User: My target is a UPF0735 ACT domain-containing protein, DIC19_01270, from an Erysipelotrichaceae bacterium, possibly just one domain of it.

Target: MKPEFLIIHQKLIPETYLKVIEARELVQTRQVKDISEACKRLNLSRSSYYKYKDLVFRPDENKMTRKAILTFLLDHQQGVLSEVLGFIARTNANVLTLNQNTPIRNIASVILMLDILDMQVSLDQLLEDLKHCKGVNAIQLLDLE

Starting 63-residue minibinder: SNPEERLFIFENKKEAIEFLEEELKKAKKRGSSKDLIEAIEKALKRVKKMKDDGRILIIVIFH

Predicted starting complex, target first:
Amino acid sequence: MKPEFLIIHQKLIPETYLKVIEARELVQTRQVKDISEACKRLNLSRSSYYKYKDLVFRPDENKMTRKAILTFLLDHQQGVLSEVLGFIARTNANVLTLNQNTPIRNIASVILMLDILDMQVSLDQLLEDLKHCKGVNAIQLLDLE
Amino acid sequence: SNPEERLFIFENKKEAIEFLEEELKKAKKRGSSKDLIEAIEKALKRVKKMKDDGRILIIVIFH
Repeated sequence: MKPEFLIIHQKLIPETYLKVIEARELVQTRQVKDISEACKRLNLSRSSYYKYKDLVFRPDENKMTRKAILTFLLDHQQGVLSEVLGFIARTNANVLTLNQNTPIRNIASVILMLDILDMQVSLDQLLEDLKHCKGVNAIQLLDLE
Repeated sequence: SNPEERLFIFENKKEAIEFLEEELKKAKKRGSSKDLIEAIEKALKRVKKMKDDGRILIIVIFH
């Protein structure tokens, strides 16, 4: 993935984006009781708020990170997890956490958190490739931040 | 799949520069891709050349 940074001067910033940030702040600082009241005060439609609330940020509200949480089942063969981790490393994704549960019927469940900011393939392609790894079953994306 | 966008609003040029400098430092420390590091460096150069006369919006797009 090749990132792109577009830099837009104040005169071209849509007022709607600024209202979304202010609406969030009004609720967080308890100046209004809920987002409906914040939107009313700011003359902001609720549909616009929900469209942009997870896209528009102050720098202290979100970090430039991309995290994926994956789950999958491992067959009882040794070396399967190591091959999965080796494959992930070759995509330039980084393992942040790994939790492997005690096996049941020789099948272990795994929860894996990845930093995919610099990943060289799409997330869809990663998931598809992991589905085809021998000894890996039920691969699922739980969360993408 | 669709590109992921994140939109950052800065009150002024100084805040945007500080954010980009910190993100560049973090990216170098964790060994981020050359593409990401170069994109941050280009953005930093462009913001430094801007007039300091208002808010700045930076849109980060992952293709």

Where does the binder sit?

Advisor: Its two strands pair with the target's backbone, one along Glu4 to Ile8 and the other along Leu55 to Phe57. Its helices rest against target Phe5, Ile7, Pro59 and Met64. All structures and binding changes here come from computation, not measurement.

User: The starting design is the first baseline. I'm thinking about aspartate in place of Glu4 and tyrosine in place of Phe10 for the binder. Worth it?

Advisor: Probably not; binding is predicted to fall sharply. In the binder's first strand, Glu4 forms a salt bridge with target Arg66 and Phe10 lies against target Pro59. The variant has no reliable pose. Aspartate's shorter reach or tyrosine's added hydroxyl could be responsible.

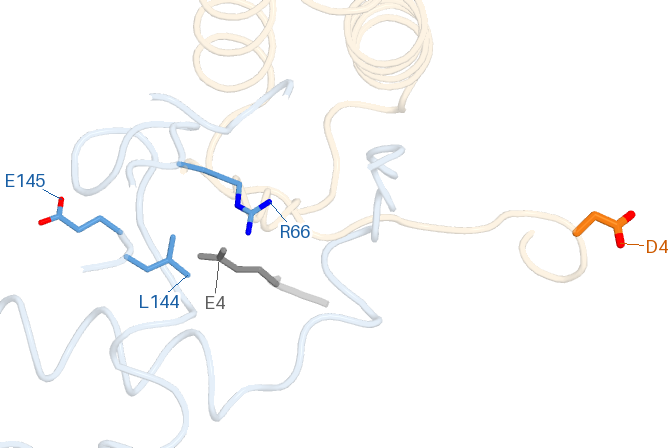
Aspartate in place of Glu4 near target Arg66, Leu144 and Glu145, with the old side chain gray, the new one orange and target residues blue. Only one of the repeated predictions is pictured each time, with dashes for its possible hydrogen bonds; the text goes by what most predictions agree on, which may be fewer bonds.

User: How is binding affected by isoleucine in place of Val47?

Advisor: Negatively, in the prediction. Val47, in the binder's second helix, rests on target Ile7. Isoleucine is only one carbon larger, yet the complex cannot be placed with confidence, so space there may be tight.

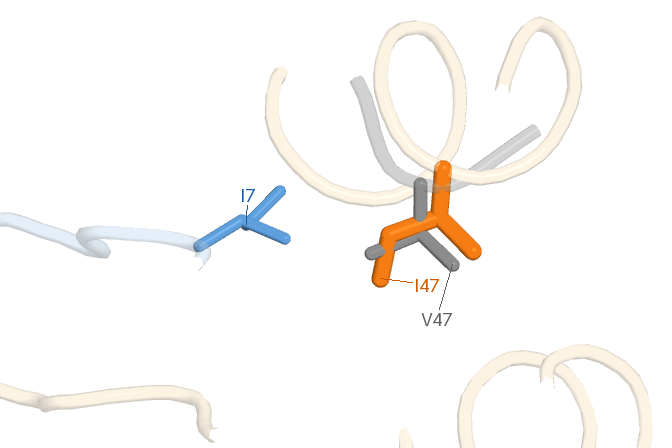
Isoleucine in place of Val47, beside target Ile7.

User: Is tyrosine in place of Asp35, with lysine in place of Ala43, predicted to strengthen or weaken binding?

Advisor: To weaken it greatly. Both sit in the second helix, where Asp35 grazes target Lys2 and Pro3, and Ala43 meets target Phe5. No dependable pose emerges. A long, charged lysine may suit that nonpolar contact poorly, though the tyrosine could contribute.

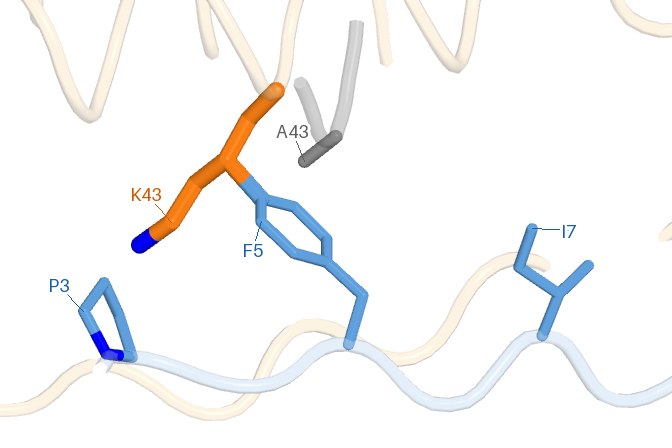
Lysine in place of Ala43, with target Pro3, Phe5 and Ile7.

User: Does arginine in place of Lys26 reduce affinity?

Advisor: No, predicted affinity rises, and this becomes the baseline. Lys26, in the first helix, only brushes target Lys63, and arginine makes no lasting target contact. A few contacts elsewhere disappear, so the contacts leave the gain unexplained.

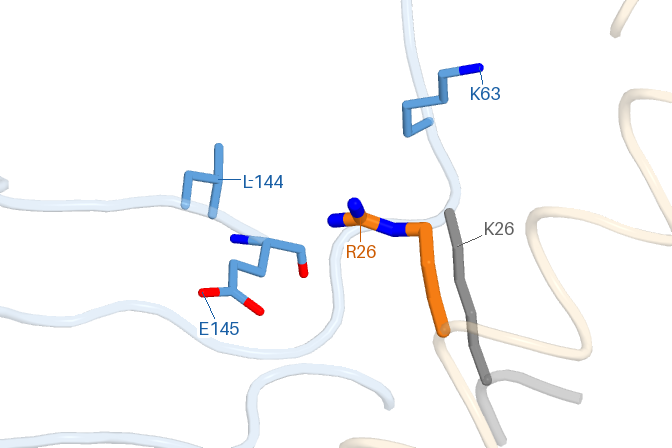
Arginine in place of Lys26, near target Lys63, Leu144 and Glu145.

User: Would tyrosine in place of Arg30 and threonine in place of Arg55 be worthwhile?

Advisor: Probably not; weaker binding is expected. Arg30, in the first helix, hardly reaches target Met64, whereas tyrosine lies against target Leu123, Leu141 and Leu144 and hydrogen-bonds to Asp124. In the loop before the second strand, Thr55 keeps arginine's backbone bonds to target Gln10 and adds a hydrogen bond. These extra contacts don't account for the decline, and the baseline stays.

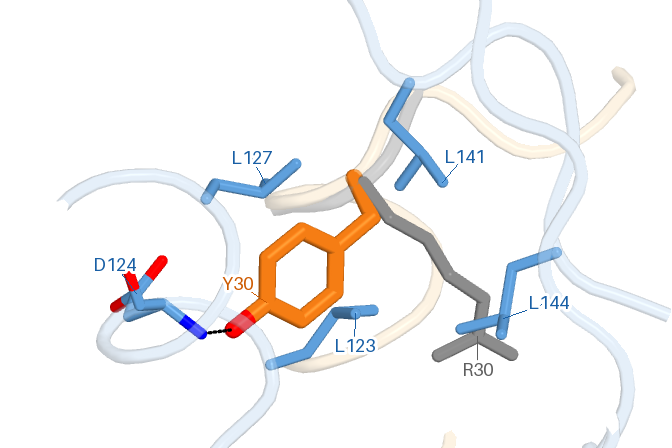
Tyrosine in place of Arg30, with target Leu123, Asp124, Leu141 and Leu144.

User: What do methionine in place of Leu7 and tyrosine in place of Arg30 do to binding?

Advisor: They improve it greatly in the prediction, and both join the baseline. Met7, in the first strand, keeps leucine's contacts with target Tyr17, Leu55 and Val56, and its backbone pairing. Tyr30 again meets target Leu123 and Leu141 and bonds to Asp124, as suits a ring with a polar tip. The tyrosine is in both rounds, so the contrast presumably reflects gaining Met7, keeping Arg55, or both.

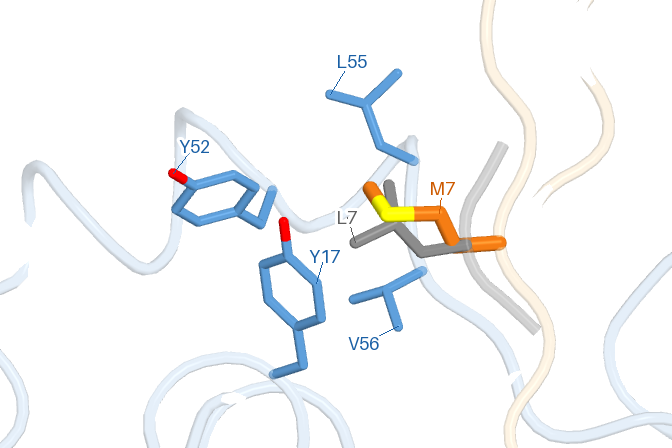
Methionine in place of Leu7, among target Tyr17, Tyr52, Leu55 and Val56.

User: Should binding get stronger or weaker with arginine in place of Leu57 and leucine in place of Phe62?

Advisor: Much weaker, by prediction. In the second strand, Leu57 pairs with the backbone of target Ile8 and nestles against Ile13 and Tyr17, while Phe62 touches target Pro3 and Glu145. The variant's pose is uncertain. Putting charge into a nonpolar patch is a plausible cause, but losing the ring may matter too.

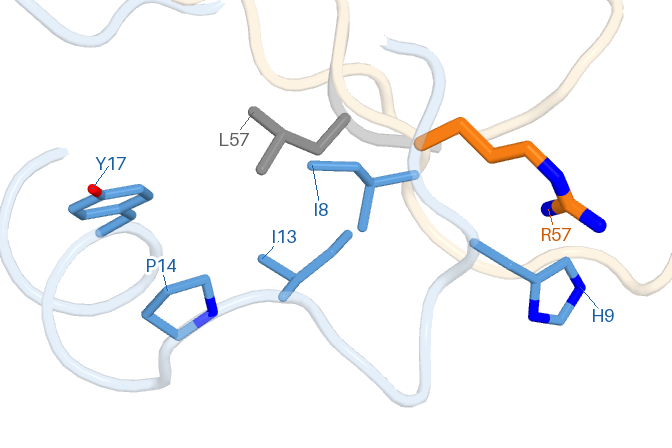
Arginine in place of Leu57, near target Ile8, Ile13 and Tyr17.

User: Do leucine in place of Ile9 and serine in place of Glu22 lower affinity?

Advisor: No, computed affinity increases, and both carry forward. In the first strand, Leu9 keeps the backbone bonds to target Phe57 and Arg58 and the packing with Leu18 and Ile21, while trading Tyr17 and Val56 for Ile13. Position 22, in the first helix, has no stable target contact either way. Leucine's shape may fit better, but this round doesn't isolate it.

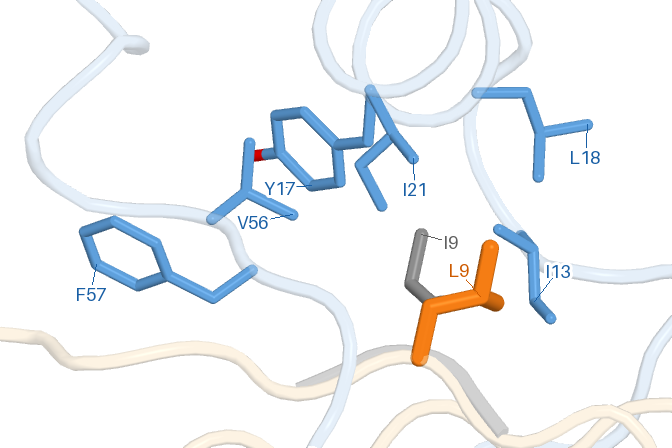
Leucine in place of Ile9, among target Ile13, Tyr17, Leu18, Ile21 and Val56.

User: Is tryptophan in place of Glu23 worth making?

Advisor: Probably not; a large loss of binding is predicted. Glu23, in the first helix, lies against target Lys63 and Met64 and hydrogen-bonds to the Met64 backbone. Tryptophan touches target Phe5 and Met64 but loses that bond, and binder Glu4 loses its salt bridge to target Lys67. The bulky ring seems to disrupt a polar network.

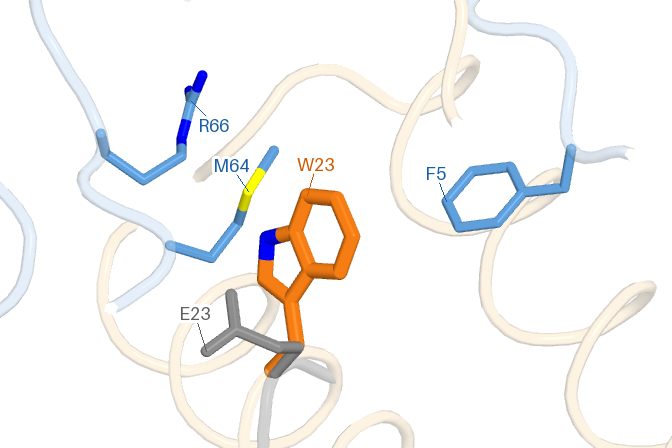
Tryptophan in place of Glu23, with target Phe5, Met64 and Arg66.

User: How does binding respond to proline in place of Val47 and arginine in place of Ile58?

Advisor: Very negatively, according to the prediction. Val47 covers target Ile7, and Ile58, in the second strand, contacts target Phe5. No trustworthy pose results. Proline tends to break helices and arginine brings charge to a greasy surface, so either could be the cause.

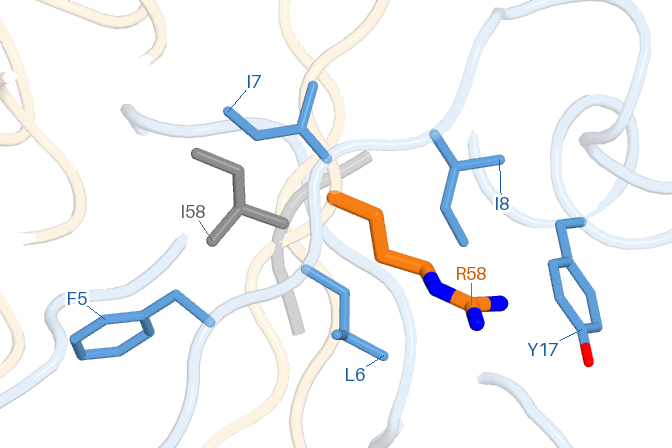
Arginine in place of Ile58, near target Phe5, Leu6, Ile7 and Ile8.

User: Is alanine in place of Phe10 predicted to strengthen or weaken binding?

Advisor: To strengthen it, so it enters the baseline. The ring lies against target Pro59, while alanine only skims Arg58 and Pro59. Elsewhere, binder Glu4 gains a salt bridge to target Arg66, and binder Lys42 no longer sits near the like-charged target Lys2. Removing bulk may let the binder settle better.

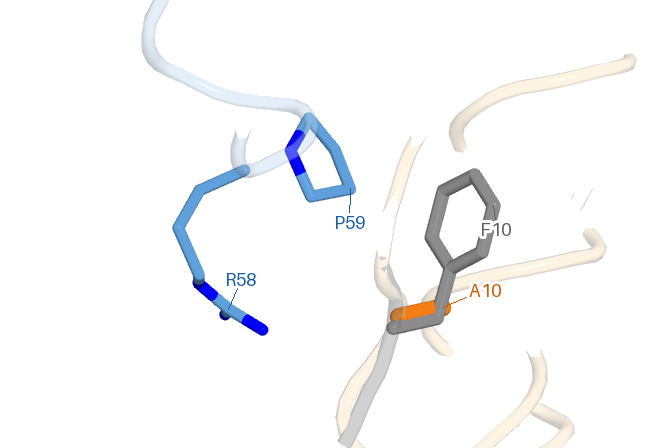
Alanine in place of Phe10, beside target Arg58 and Pro59.

User: Does lysine in place of Leu57 cost affinity?

Advisor: Yes, predicted affinity drops steeply. Leucine packs against target Ile13 and Tyr17, and with lysine there is no convincing pose. As a lone replacement, this supports the idea that the patch tolerates positive charge poorly.

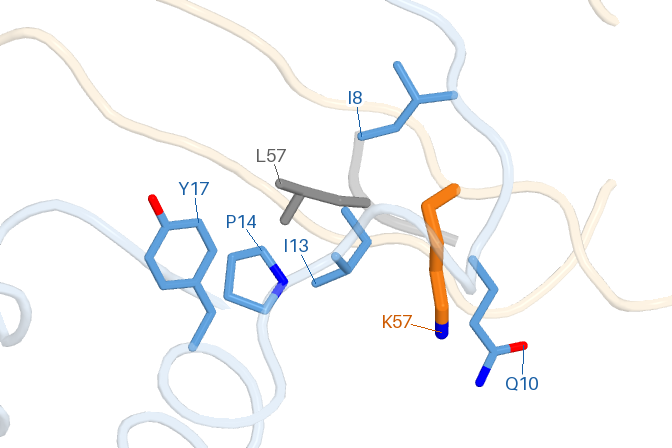
Lysine in place of Leu57, near target Ile8, Ile13 and Tyr17.

User: I'm considering glutamine in place of Ile40 and methionine in place of Leu57. Worth it?

Advisor: Probably not; binding is predicted to fall. Met57 preserves leucine's contacts. Gln40, in the second helix, keeps target Phe5 but loses Met64, and binder Glu4 loses its bridge to target Arg66. A polar amide may serve this nonpolar spot less well, though methionine could share responsibility.

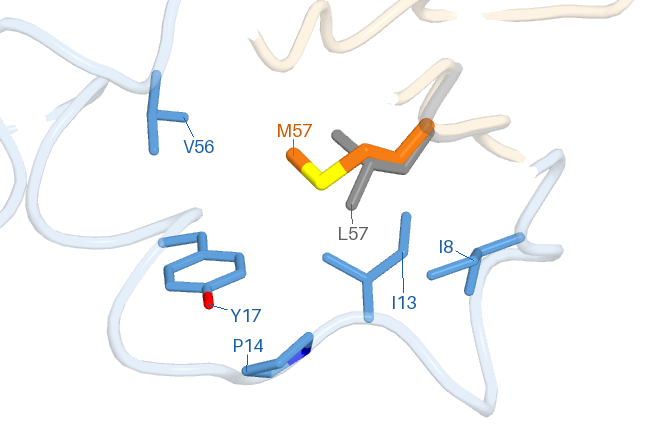
Methionine in place of Leu57, with target Ile8, Ile13 and Tyr17.

User: How is binding affected by valine in place of Leu9 and methionine in place of Ala39?

Advisor: It suffers heavily in the prediction. The shorter Val9 keeps target Ile21 but loses Leu18 and the bond to Arg58. In the second helix, Ala39 sits on target Phe5, whereas methionine meets Pro3 and Glu4 instead. Binder Ile40 and Ala43 also leave Phe5, suggesting that the helix shifts.

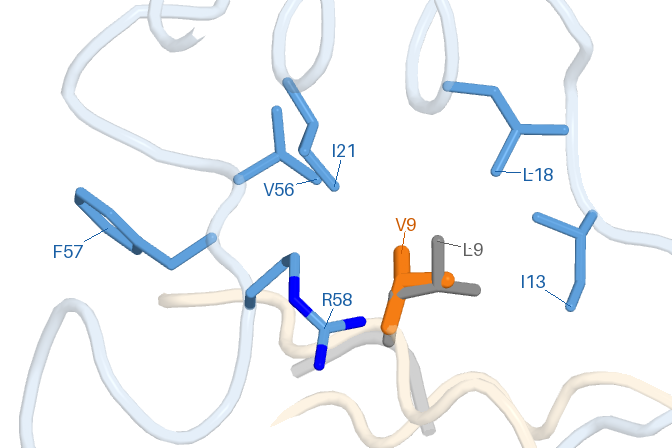
Valine in place of Leu9, near target Leu18, Ile21, Phe57 and Arg58.

User: Would isoleucine in place of Ala39 strengthen or weaken binding?

Advisor: It is predicted to weaken it markedly. Isoleucine still touches target Phe5, but binder Arg6 rearranges its contacts and binder Glu4 loses its bridge to target Lys67. Extra bulk here may disturb how the whole binder sits.

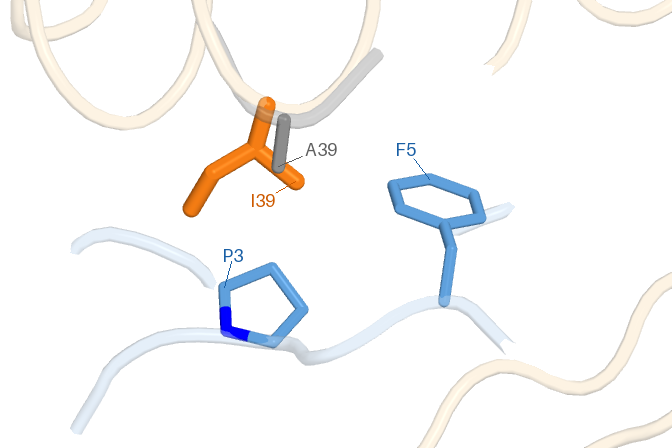
Isoleucine in place of Ala39, beside target Pro3 and Phe5.

User: Do tyrosine in place of Lys29 and leucine in place of Ala39 reduce affinity?

Advisor: Yes, modelled affinity falls a long way. Lys29, in the first helix, forms a salt bridge with target Asp124, while tyrosine finds no steady partner. Leu39 still meets target Phe5, but binder Glu4 again loses target Lys67. Lost charge pairing and crowding could both contribute.

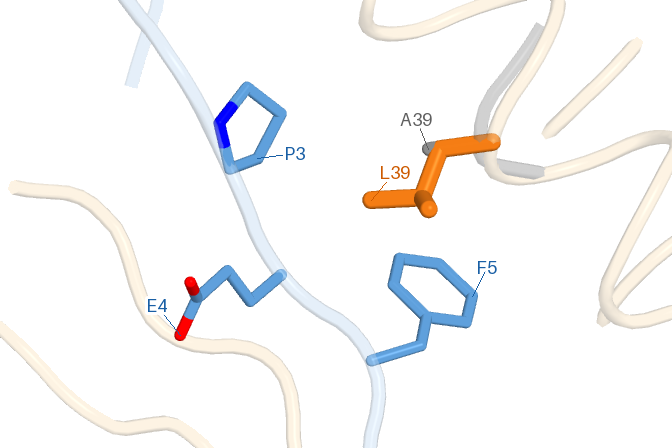
Leucine in place of Ala39, with target Pro3, Glu4 and Phe5.

User: Which design is best overall?

Advisor: The one carrying Met7, Leu9, Ala10, Ser22, Arg26 and Tyr30. It is predicted to bind far better than the start, with a confidently modelled interface in which Arg26 now hydrogen-bonds to target Thr65.

Final sequence: SNPEERMFLAENKKEAIEFLESELKRAKKYGSSKDLIEAIEKALKRVKKMKDDGRILIIVIFH

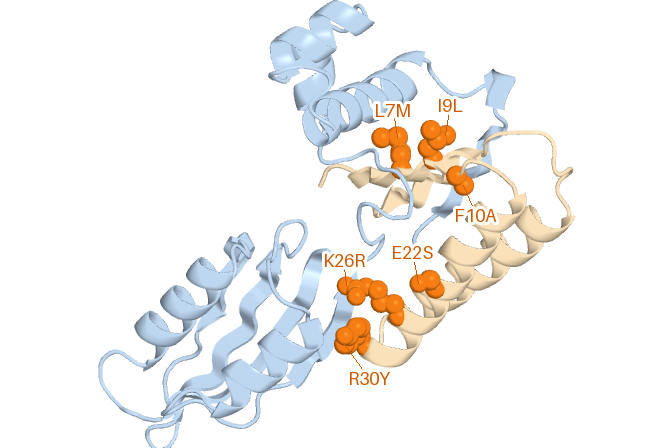
The final complex, with the target pale blue, the binder pale orange and side chains that differ from the start as orange spheres.

User: So what does this target want from a binder?

Advisor: The predictions favor two backbone-paired strands, with binder positions 7 and 9 along target Phe57, and 57, 59 and 61 along target Ile8, Leu6 and Glu4. Nonpolar Met7, Leu9 and Leu57 cover the target patch formed by Ile13, Tyr17, Leu18, Ile21 and Val56.

Over target Phe5 and Ile7, they favor small Ala39 and Ala43 alongside nonpolar Ile40, Val47 and Ile58. Elsewhere on the binder they favor a small residue at 10, glutamates at 4 and 23 for salt bridges and hydrogen bonds, arginine at 26, and Lys29 and Tyr30 facing target Asp124.

They argue most clearly against positive charge at binder position 57, extra bulk at 39 or 47, and tryptophan at 23. Preferences drawn only from paired replacements are less certain, and added contacts alone don't guarantee better predicted binding.